# Fitting a nanobody to dihydroneopterin aldolase

The starting design is a 126-residue nanobody (VHH), and its target is 7,8-dihydroneopterin aldolase from Sulfurivirga, an enzyme of folate biosynthesis. At the outset, the nanobody has no reliably predicted position on the target. All structures and effects on binding here are computed, presumably reasonable guesses rather than measurements.

The target sequence, which may cover just one domain: MQAQTPMDRIFIEQLEVKCIIGILPWEKQVPQPLRFDIELLLPLRAAGEENDLSKTVDYAEVAQRIESLLSTPHELIETVAEKVCHALLSTYPAVQQVHLRVHKPAAVQAARSVGVEIWRGR

The starting nanobody: QVQLQESGGGLVQAGGSLTLSCAVSGLTYGALASGWFRQAPGKEREFVAAIYRNLGGTYYTDSVKGRFTISRDNAKNTVFLQMNSLKPEDTAVYYCAAVTYDSGSYLSARNAKEYWGQGTQVTVSS

Modelled complex:
């Protein structure tokens, strides 16, 4: 019989990052948005009970790290997704799993957005 | 037949303002993105500003942030670049550009088409 209690998580919704992404000549010259939905699965009880920032993850720092990763050009959003998950797991040892959706809202004229969704863990 | 026609260029003193316009015709389905590029003498063409149709927003090269504003009038199918606080280093030929996908039976990123105007000269005197 498995427990049904989900693990605690920090979430960031629709983080917008201006970046060079894609294979088209226009895309290699003109910034466009990627948007990220991020969930970091880690225990949060101790941080909350002790009011202790050292026992959680700074979501503003997470956003800054993603912006830094995207300061160089990329072609595939699949590659961006892998790099982001790898960086977050490497940087934050307490994080057990990253759930990431990467949206490329300007990619398909008829669609509101397209993207990839991945899970990566230890 | 898709055509982009720039207007509004000219000579202006440093600190002045200009508004560039780009009339877009022949696009049945509006552009996915539109933008402005510029090319100064002896330099490569560089990105200046872009506006995306969907939830993509507006984007600017760092040297023009806070001074230039890109906008679009969908009813007139026209893209604008408002240029304020102009500097001599803004002197260049400014090109309007647009990108869309081919409207054929199947969507494909390989069928994206880029359209360019002929350019309009902006000269900023010191």
């Amino acid at each position: 019989m498995q427990a049904q209690t989900p693990m605690d998580r920090i979430f960031i919704e629709q983080l917008e990052v201006k970046c060079i992404i894609g294979i088209l000549p226009w895309e290699k010259q003109v910034p466009q948005p990627l948007r990220f939905d991020i969930e970091l699965l880690l225990p949060l009880r101790a941080a909350g009970e002790e009011n202790d920032l050292s026992k959680t993850v700074d979501y503003a720092e997470v956003a800054q790290r993603i912006e830094s990763l995207l300061s160089t050009p990329h072609e595939l959003i699949e590659t961006v997704a892998e790099k982001v998950c790898h960086a977050l797991l490497s940087t934050y040892p307490a994080v057990q799993q990253v759930h990431l959706r990467v949206h490329k809202p300007a990619a398909v004229q008829a669609a509101r957005s397209v993207g990839v969704e991945i899970w990566r863990g230890r | 037949q898709v055509q982009l026609q720039e207007s509004g260029g000219g000579l202006v003193q440093a600190g002045g303002s200009l508004t560039l316009s780009c009339a877009v015709s022949g696009l049945t389905y509006g552009a996915l993105a539109s933008g402005w590029f510029r090319q100064a003498p002896g330099k490569e063409r560089e990105f200046v500003a872009a506006i995306y149709r969907n939830l993509g927003g507006t984007y600017y090269t760092d040297s023009v942030k806070g001074r230039f504003t890109i906008s679009r009038d969908n009813a007139k199918n026209t893209v604008f670049l408002q240029m304020n606080s102009l500097k001599p280093e803004d002197t260049a030929v400014y090109y309007c550009a647009a990108v869309t996908y081919d409207s054929g039976s199947y969507l494909s990123a390989r069928n994206a088409k880029e359209y360019w105007g002929q350019g309009t000269q902006v000269t900023v005197s010191s």

Residues are numbered sequentially along each chain, not by an antibody scheme. Each mutant is made from, and compared with, the parent sequence, meaning the best design so far.

## Mutant 1: E114->R

The E114->R variant looks like a worse binder than the parent sequence in the prediction. The substitution turns a negative charge in the nanobody's CDR3 into a positive one. Neither version settles into a dependable pose, so contacts cannot explain the loss, and E114 stays.

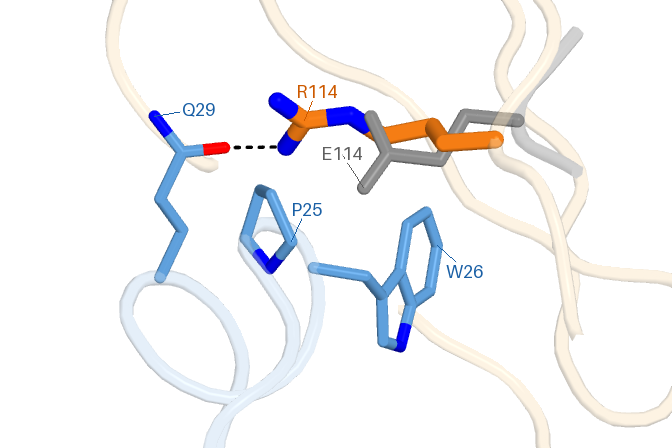
Close-up of E114->R with target residues P25, W26 and Q29, showing the old side chain in gray, the new one in orange and the target's residues in blue. Throughout, dashed lines are the polar contacts of just the one model drawn; the description keeps to bonds found in a majority of the models.

## Mutant 2: G30->R and S34->R

This pair, compared with the parent sequence, is predicted to roughly preserve affinity for the target. Two small CDR1 residues become long, positively charged ones. Arginine can form salt bridges and hydrogen bonds, but the binder's placement remains uncertain and no partner can be assigned to either. Neither substitution is kept.

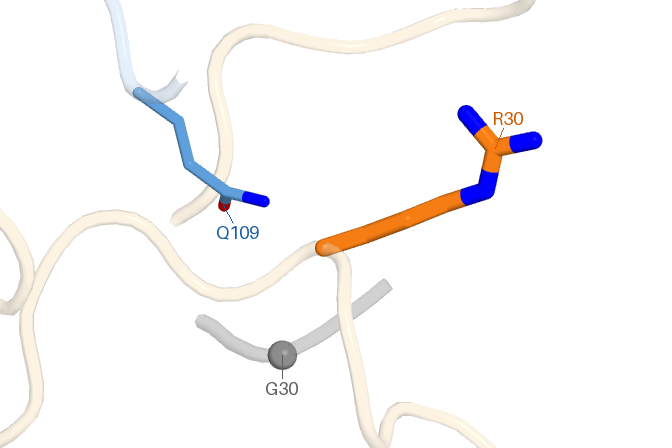
Close-up of G30->R with target residue Q109, the old binder laid onto the new pose.

## Mutant 3: T100->S

For T100->S, the computed result is parity with the parent sequence. This CDR3 substitution removes a methyl group and keeps the hydroxyl. The parent offers no trustworthy contacts for comparison, and the serine makes no consistent contact with the target. T100 remains.

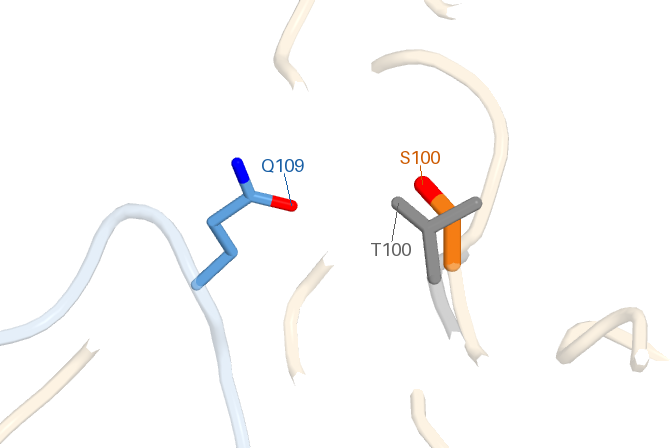
Close-up of T100->S with target residue Q109.

## Mutant 4: Y52->E

The Y52->E variant is modelled as a worse binder than the parent sequence. A broad aromatic ring in CDR2 gives way to a shorter, charged side chain that is costly to bury. The pose is unresolved both before and after, so no particular contact can be blamed. The tyrosine stays.

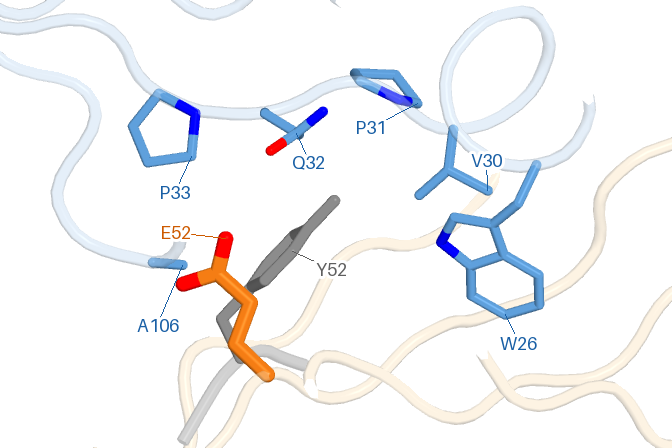
Close-up of Y52->E with target residues W26, V30, P31, Q32, P33 and A106.

## Mutant 5: G56->I

G56->I, compared with the parent sequence, is predicted to enhance affinity for the target. The nanobody now takes up a defined position, with the new CDR2 isoleucine resting against the target's P33 and A106.

Proline and alanine present small nonpolar surfaces. Glycine has no side chain to cover them with, whereas isoleucine offers a compact, branched hydrocarbon, which plausibly gives the loop a foothold. This mutant becomes the parent sequence.

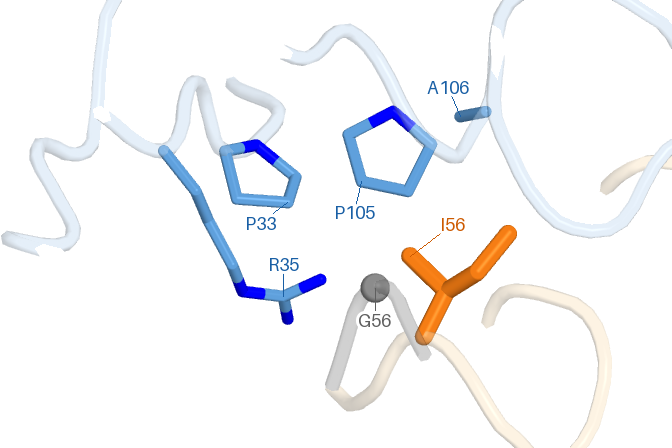
Close-up of G56->I with target residues P33, R35, P105 and A106.

## Mutant 6: Y52->F and R53->I

With Y52->F and R53->I together, the predicted result is a large loss relative to the parent sequence. In the parent, the binder's Y52 lies against the target's V30, Q32 and A106, and hydrogen bonds to W26 and the backbone of P31. Next to it in CDR2, R53 leans on the target's Q109.

Both replacements strip away polar groups, and the defined pose disappears. Lost hydrogen bonding is a reasonable suspect, but this mutant alone cannot divide the blame between the two positions. Both are discarded.

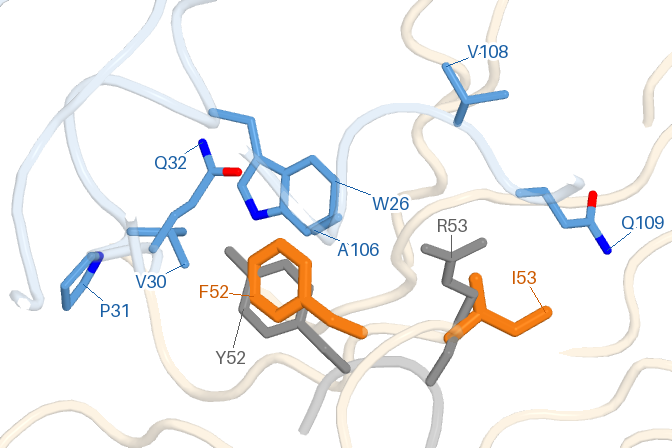
Close-up of Y52->F and R53->I with target residues W26, V30, P31, Q32, A106, V108 and Q109.

## Mutant 7: Y29->H and S34->L

The variant with Y29->H and S34->L is expected to be neither a better nor a worse binder than the parent sequence. In CDR1, Y29 uses its backbone to hydrogen bond with the target's Q109, while the histidine only grazes that residue. Position 34 just brushes the target's W26, whether it holds serine or leucine.

Both side chains seem peripheral, which would explain why their chemistry matters little here. The parent is unchanged.

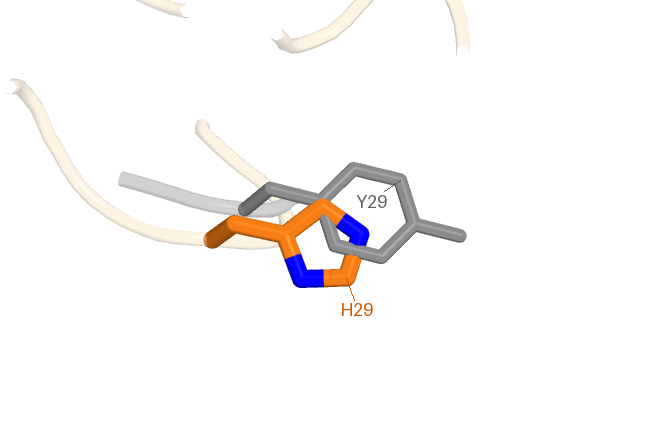
Close-up of Y29->H, with no target residue near enough to be drawn.

## Mutant 8: Y52->F

Y52->F on its own, compared with the parent sequence, is predicted to reduce affinity for the target. Phenylalanine keeps the ring and lacks only the hydroxyl, yet the binder no longer finds a reliable position.

The hydroxyl probably matters because it supplies the hydrogen bonds to the target's W26 and P31 backbone, fixing the ring in one orientation. The drop is smaller than in mutant 6, suggesting that R53->I added a cost there. Y52 is retained.

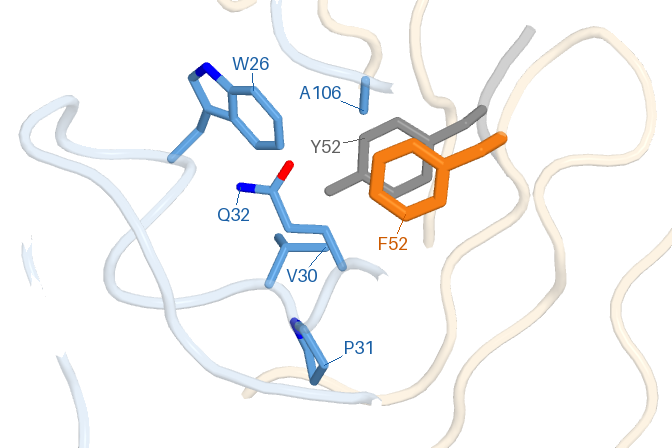
Close-up of Y52->F with target residues W26, V30, P31, Q32 and A106.

## Mutant 9: L55->G

For L55->G, predicted binding shows a gain over the parent sequence. The CDR2 leucine has no lasting contact with the target, and the glycine comes only lightly into touch with R35. The new contacts form elsewhere: the binder's Y59 meets the target's Q32, and its Y101 meets A107.

Glycine allows backbone angles that other residues disfavor, so it may let the loop turn more comfortably and the whole binder seat better. L55->G joins the parent sequence.

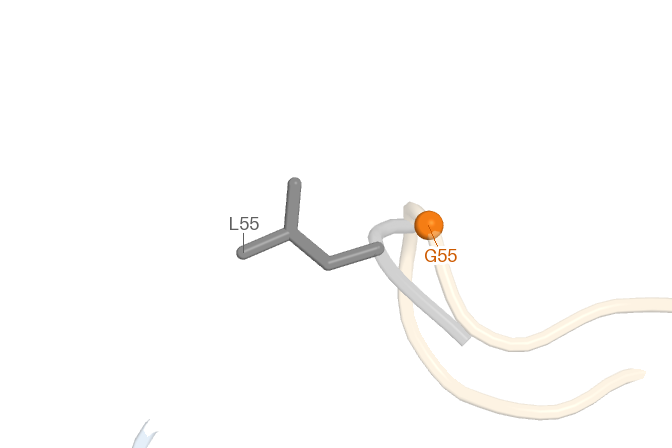
Close-up of L55->G, with no target residue near enough to be drawn.

## Mutant 10: Y52->R

The Y52->R variant looks like a far worse binder than the parent sequence in the prediction. The tyrosine is by now surrounded by the target's V30, P31, Q32 and A106, and still hydrogen bonds to W26 and the P31 backbone. With arginine, the pose becomes uncertain again.

Arginine can donate hydrogen bonds, but it is flexible and brings a charge to an uncharged patch. Together with the glutamate and phenylalanine results, this suggests that the site needs both a neutral ring and a polar tip. Y52 stays.

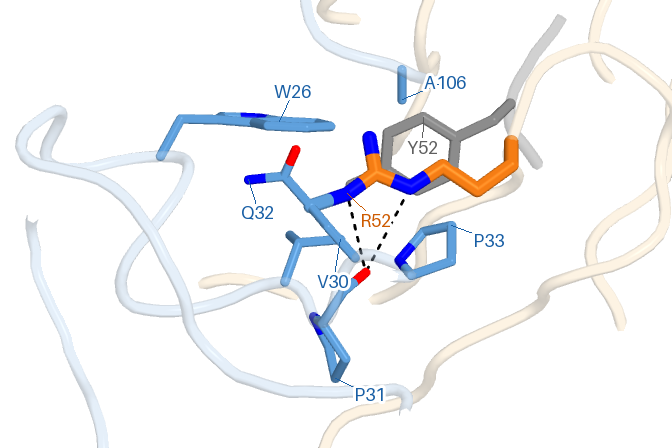
Close-up of Y52->R with target residues W26, V30, P31, Q32, P33 and A106.

## Mutant 11: Y59->K and T100->S

This pair, compared with the parent sequence, is predicted to reduce affinity sharply. The parent's Y59, in CDR2, spreads across the target's K18, P31, Q32 and P33, while T100 in CDR3 hydrogen bonds to Q109. The mutant has no dependable pose.

Lysine would put a positive charge beside the target's K18, so repulsion is a plausible cause. T100->S made little difference in mutant 3, but that parent had no defined interface, so the serine cannot be cleared. Neither is carried forward.

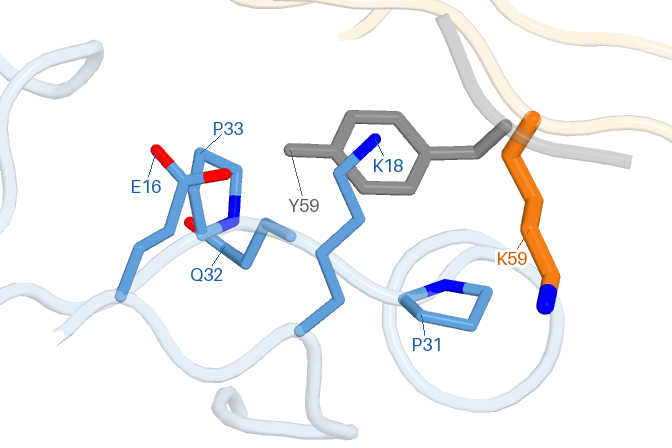
Close-up of Y59->K with target residues E16, K18, P31, Q32 and P33.

## Mutant 12: A33->W

For A33->W, the computed result is a gain in binding over the parent sequence. The CDR1 alanine touches only the target's W26, while tryptophan reaches both W26 and V30. Its large ring system likely covers nonpolar surface that a methyl group leaves open.

The surrounding interface shifts too. The binder's L32 comes against W26, and its D62 forms a salt bridge with the target's K18. Y52 trades its hydrogen bond to W26 for close packing and leaves V30, while Y59 leaves P31. That hydrogen bond is evidently dispensable in this setting. W33 enters the parent sequence.

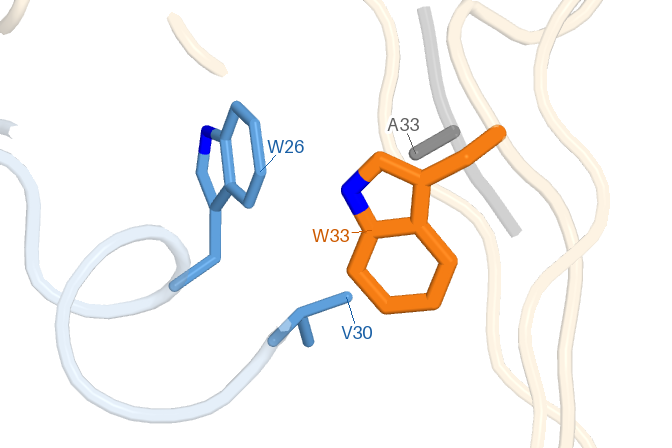
Close-up of A33->W with target residues W26 and V30.

## Mutant 13: Y59->V and A112->S

The variant with Y59->V and A112->S is modelled as a better binder than the parent sequence. The binder's Y59 hydrogen bonds to the target's E16 and lies against K18 and P33. Valine gives up that bond and sits against K18 and P31. In CDR3, A112 skims the target's L24, and the serine skims both L24 and W26.

Meanwhile, the binder's Y52 gains contact with P33, the backbone of T58 hydrogen bonds to K18, and the D62 salt bridge is lost. A small, uncharged residue at 59 may let CDR2 draw closer, though neither substitution is tested alone. Both are kept.

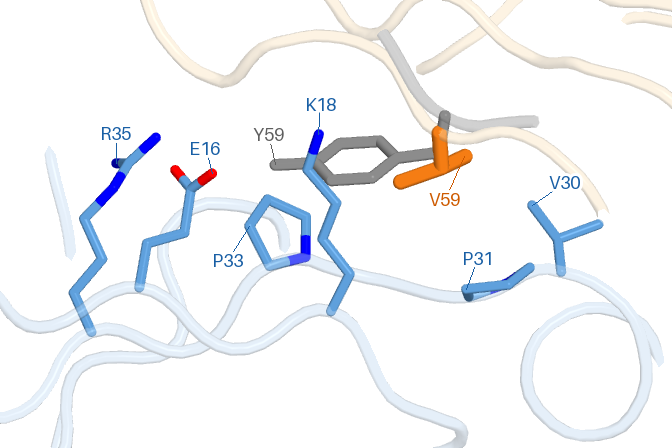
Close-up of Y59->V with target residues E16, K18, V30, P31, P33 and R35.

## Mutant 14: R53->A and Y106->R

This pair, compared with the parent sequence, is predicted to enhance affinity for the target. The binder's R53 rests on the target's Q109 and hydrogen bonds to the backbone of P105, Q109 and A111. Alanine keeps none of this. Position 106 in CDR3 has no stable target contact as either tyrosine or arginine.

The contacts do not explain the gain, and neither substitution can take the credit alone. The result does suggest that R53 is less important than its hydrogen bonds make it appear. Both substitutions pass into the parent sequence.

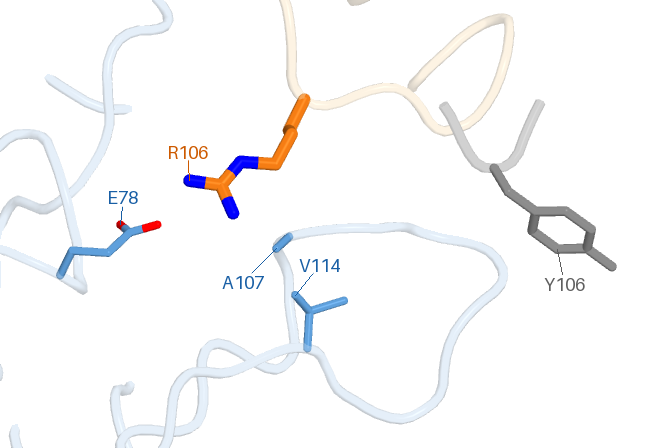
Close-up of Y106->R with target residues E78, A107 and V114, the old binder laid onto the new pose.

## Mutant 15: W33->Y

For W33->Y, predicted binding shows a loss relative to the parent sequence. Tyrosine touches the same target residues as tryptophan, W26 and V30, so a change of partners is not the explanation. Its smaller ring may cover them less fully, which fits the earlier preference for tryptophan over alanine. W33 stays.

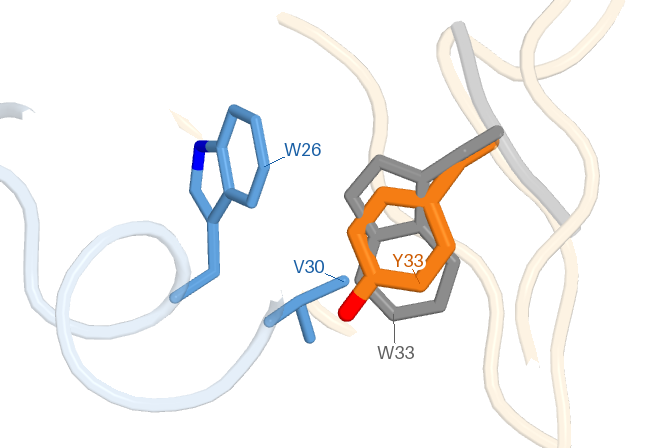
Close-up of W33->Y with target residues W26 and V30.

## Mutant 16: I56->F

The I56->F variant is expected to be a far worse binder than the parent sequence. The isoleucine nestles among the target's P33, P105 and A106, and its backbone hydrogen bonds to R35. Phenylalanine retains only the contact with P105.

Both side chains are hydrophobic, so shape is the likely issue. Glycine seems to leave this space empty, while a flat, bulky ring may hold the backbone away from the target. I56 is retained.

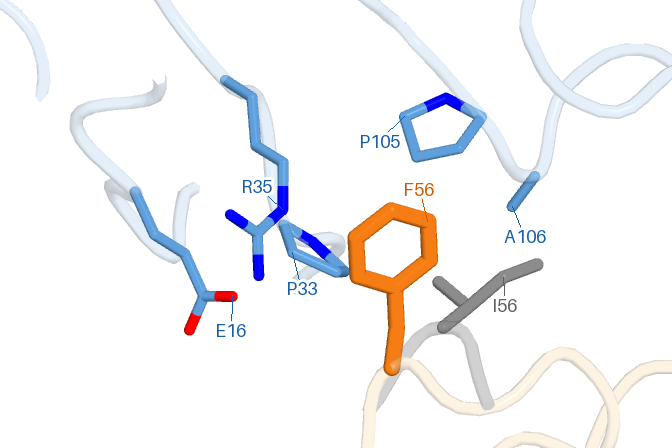
Close-up of I56->F with target residues E16, P33, R35, P105 and A106.

## What this target wants from a binder

The best design is mutant 14, which carries A33->W, R53->A, L55->G, G56->I, Y59->V, Y106->R and A112->S. It is predicted to bind far better than the starting nanobody, with a confidently modelled interface.

Its sequence: QVQLQESGGGLVQAGGSLTLSCAVSGLTYGALWSGWFRQAPGKEREFVAAIYANGIGTVYTDSVKGRFTISRDNAKNTVFLQMNSLKPEDTAVYYCAAVTYDSGSRLSARNSKEYWGQGTQVTVSS

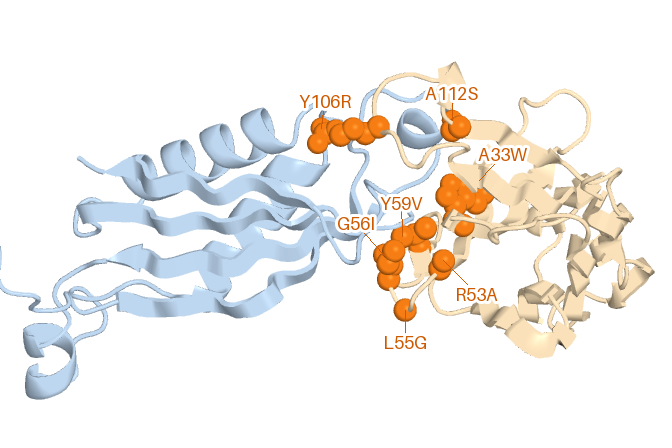
The whole final complex, with the target in pale blue, the binder in pale orange and the side chains that differ from the start as orange spheres.

The predictions favor nonpolar cover over the target's helical W26 and the neighboring loop residues V30 and P31. The binder's L32, W33, V99 and Y101 gather around W26, while framework residues F37 and F47 meet V30, with F47 also reaching P31. At position 33, tryptophan does better than alanine or tyrosine.

In CDR2, they favor tyrosine at 52, with its ring among the target's W26, Q32, P33 and A106 and a hydrogen bond to the P31 backbone. Position 56 suits a branched aliphatic residue such as isoleucine, with glycine beside it at 55. Valine at 59 fits against K18 and P31, although its evidence comes from a paired substitution. The backbones of I56 and T58 add hydrogen bonds to the target's strand residues R35 and K18.

The predictions argue against adding charge or removing the hydroxyl at 52, against a bulky ring at 56 and, less certainly, against lysine at 59. Overall, they favor closely fitted, uncharged side chains at the center of the interface, held in place by a few hydrogen bonds involving backbone atoms.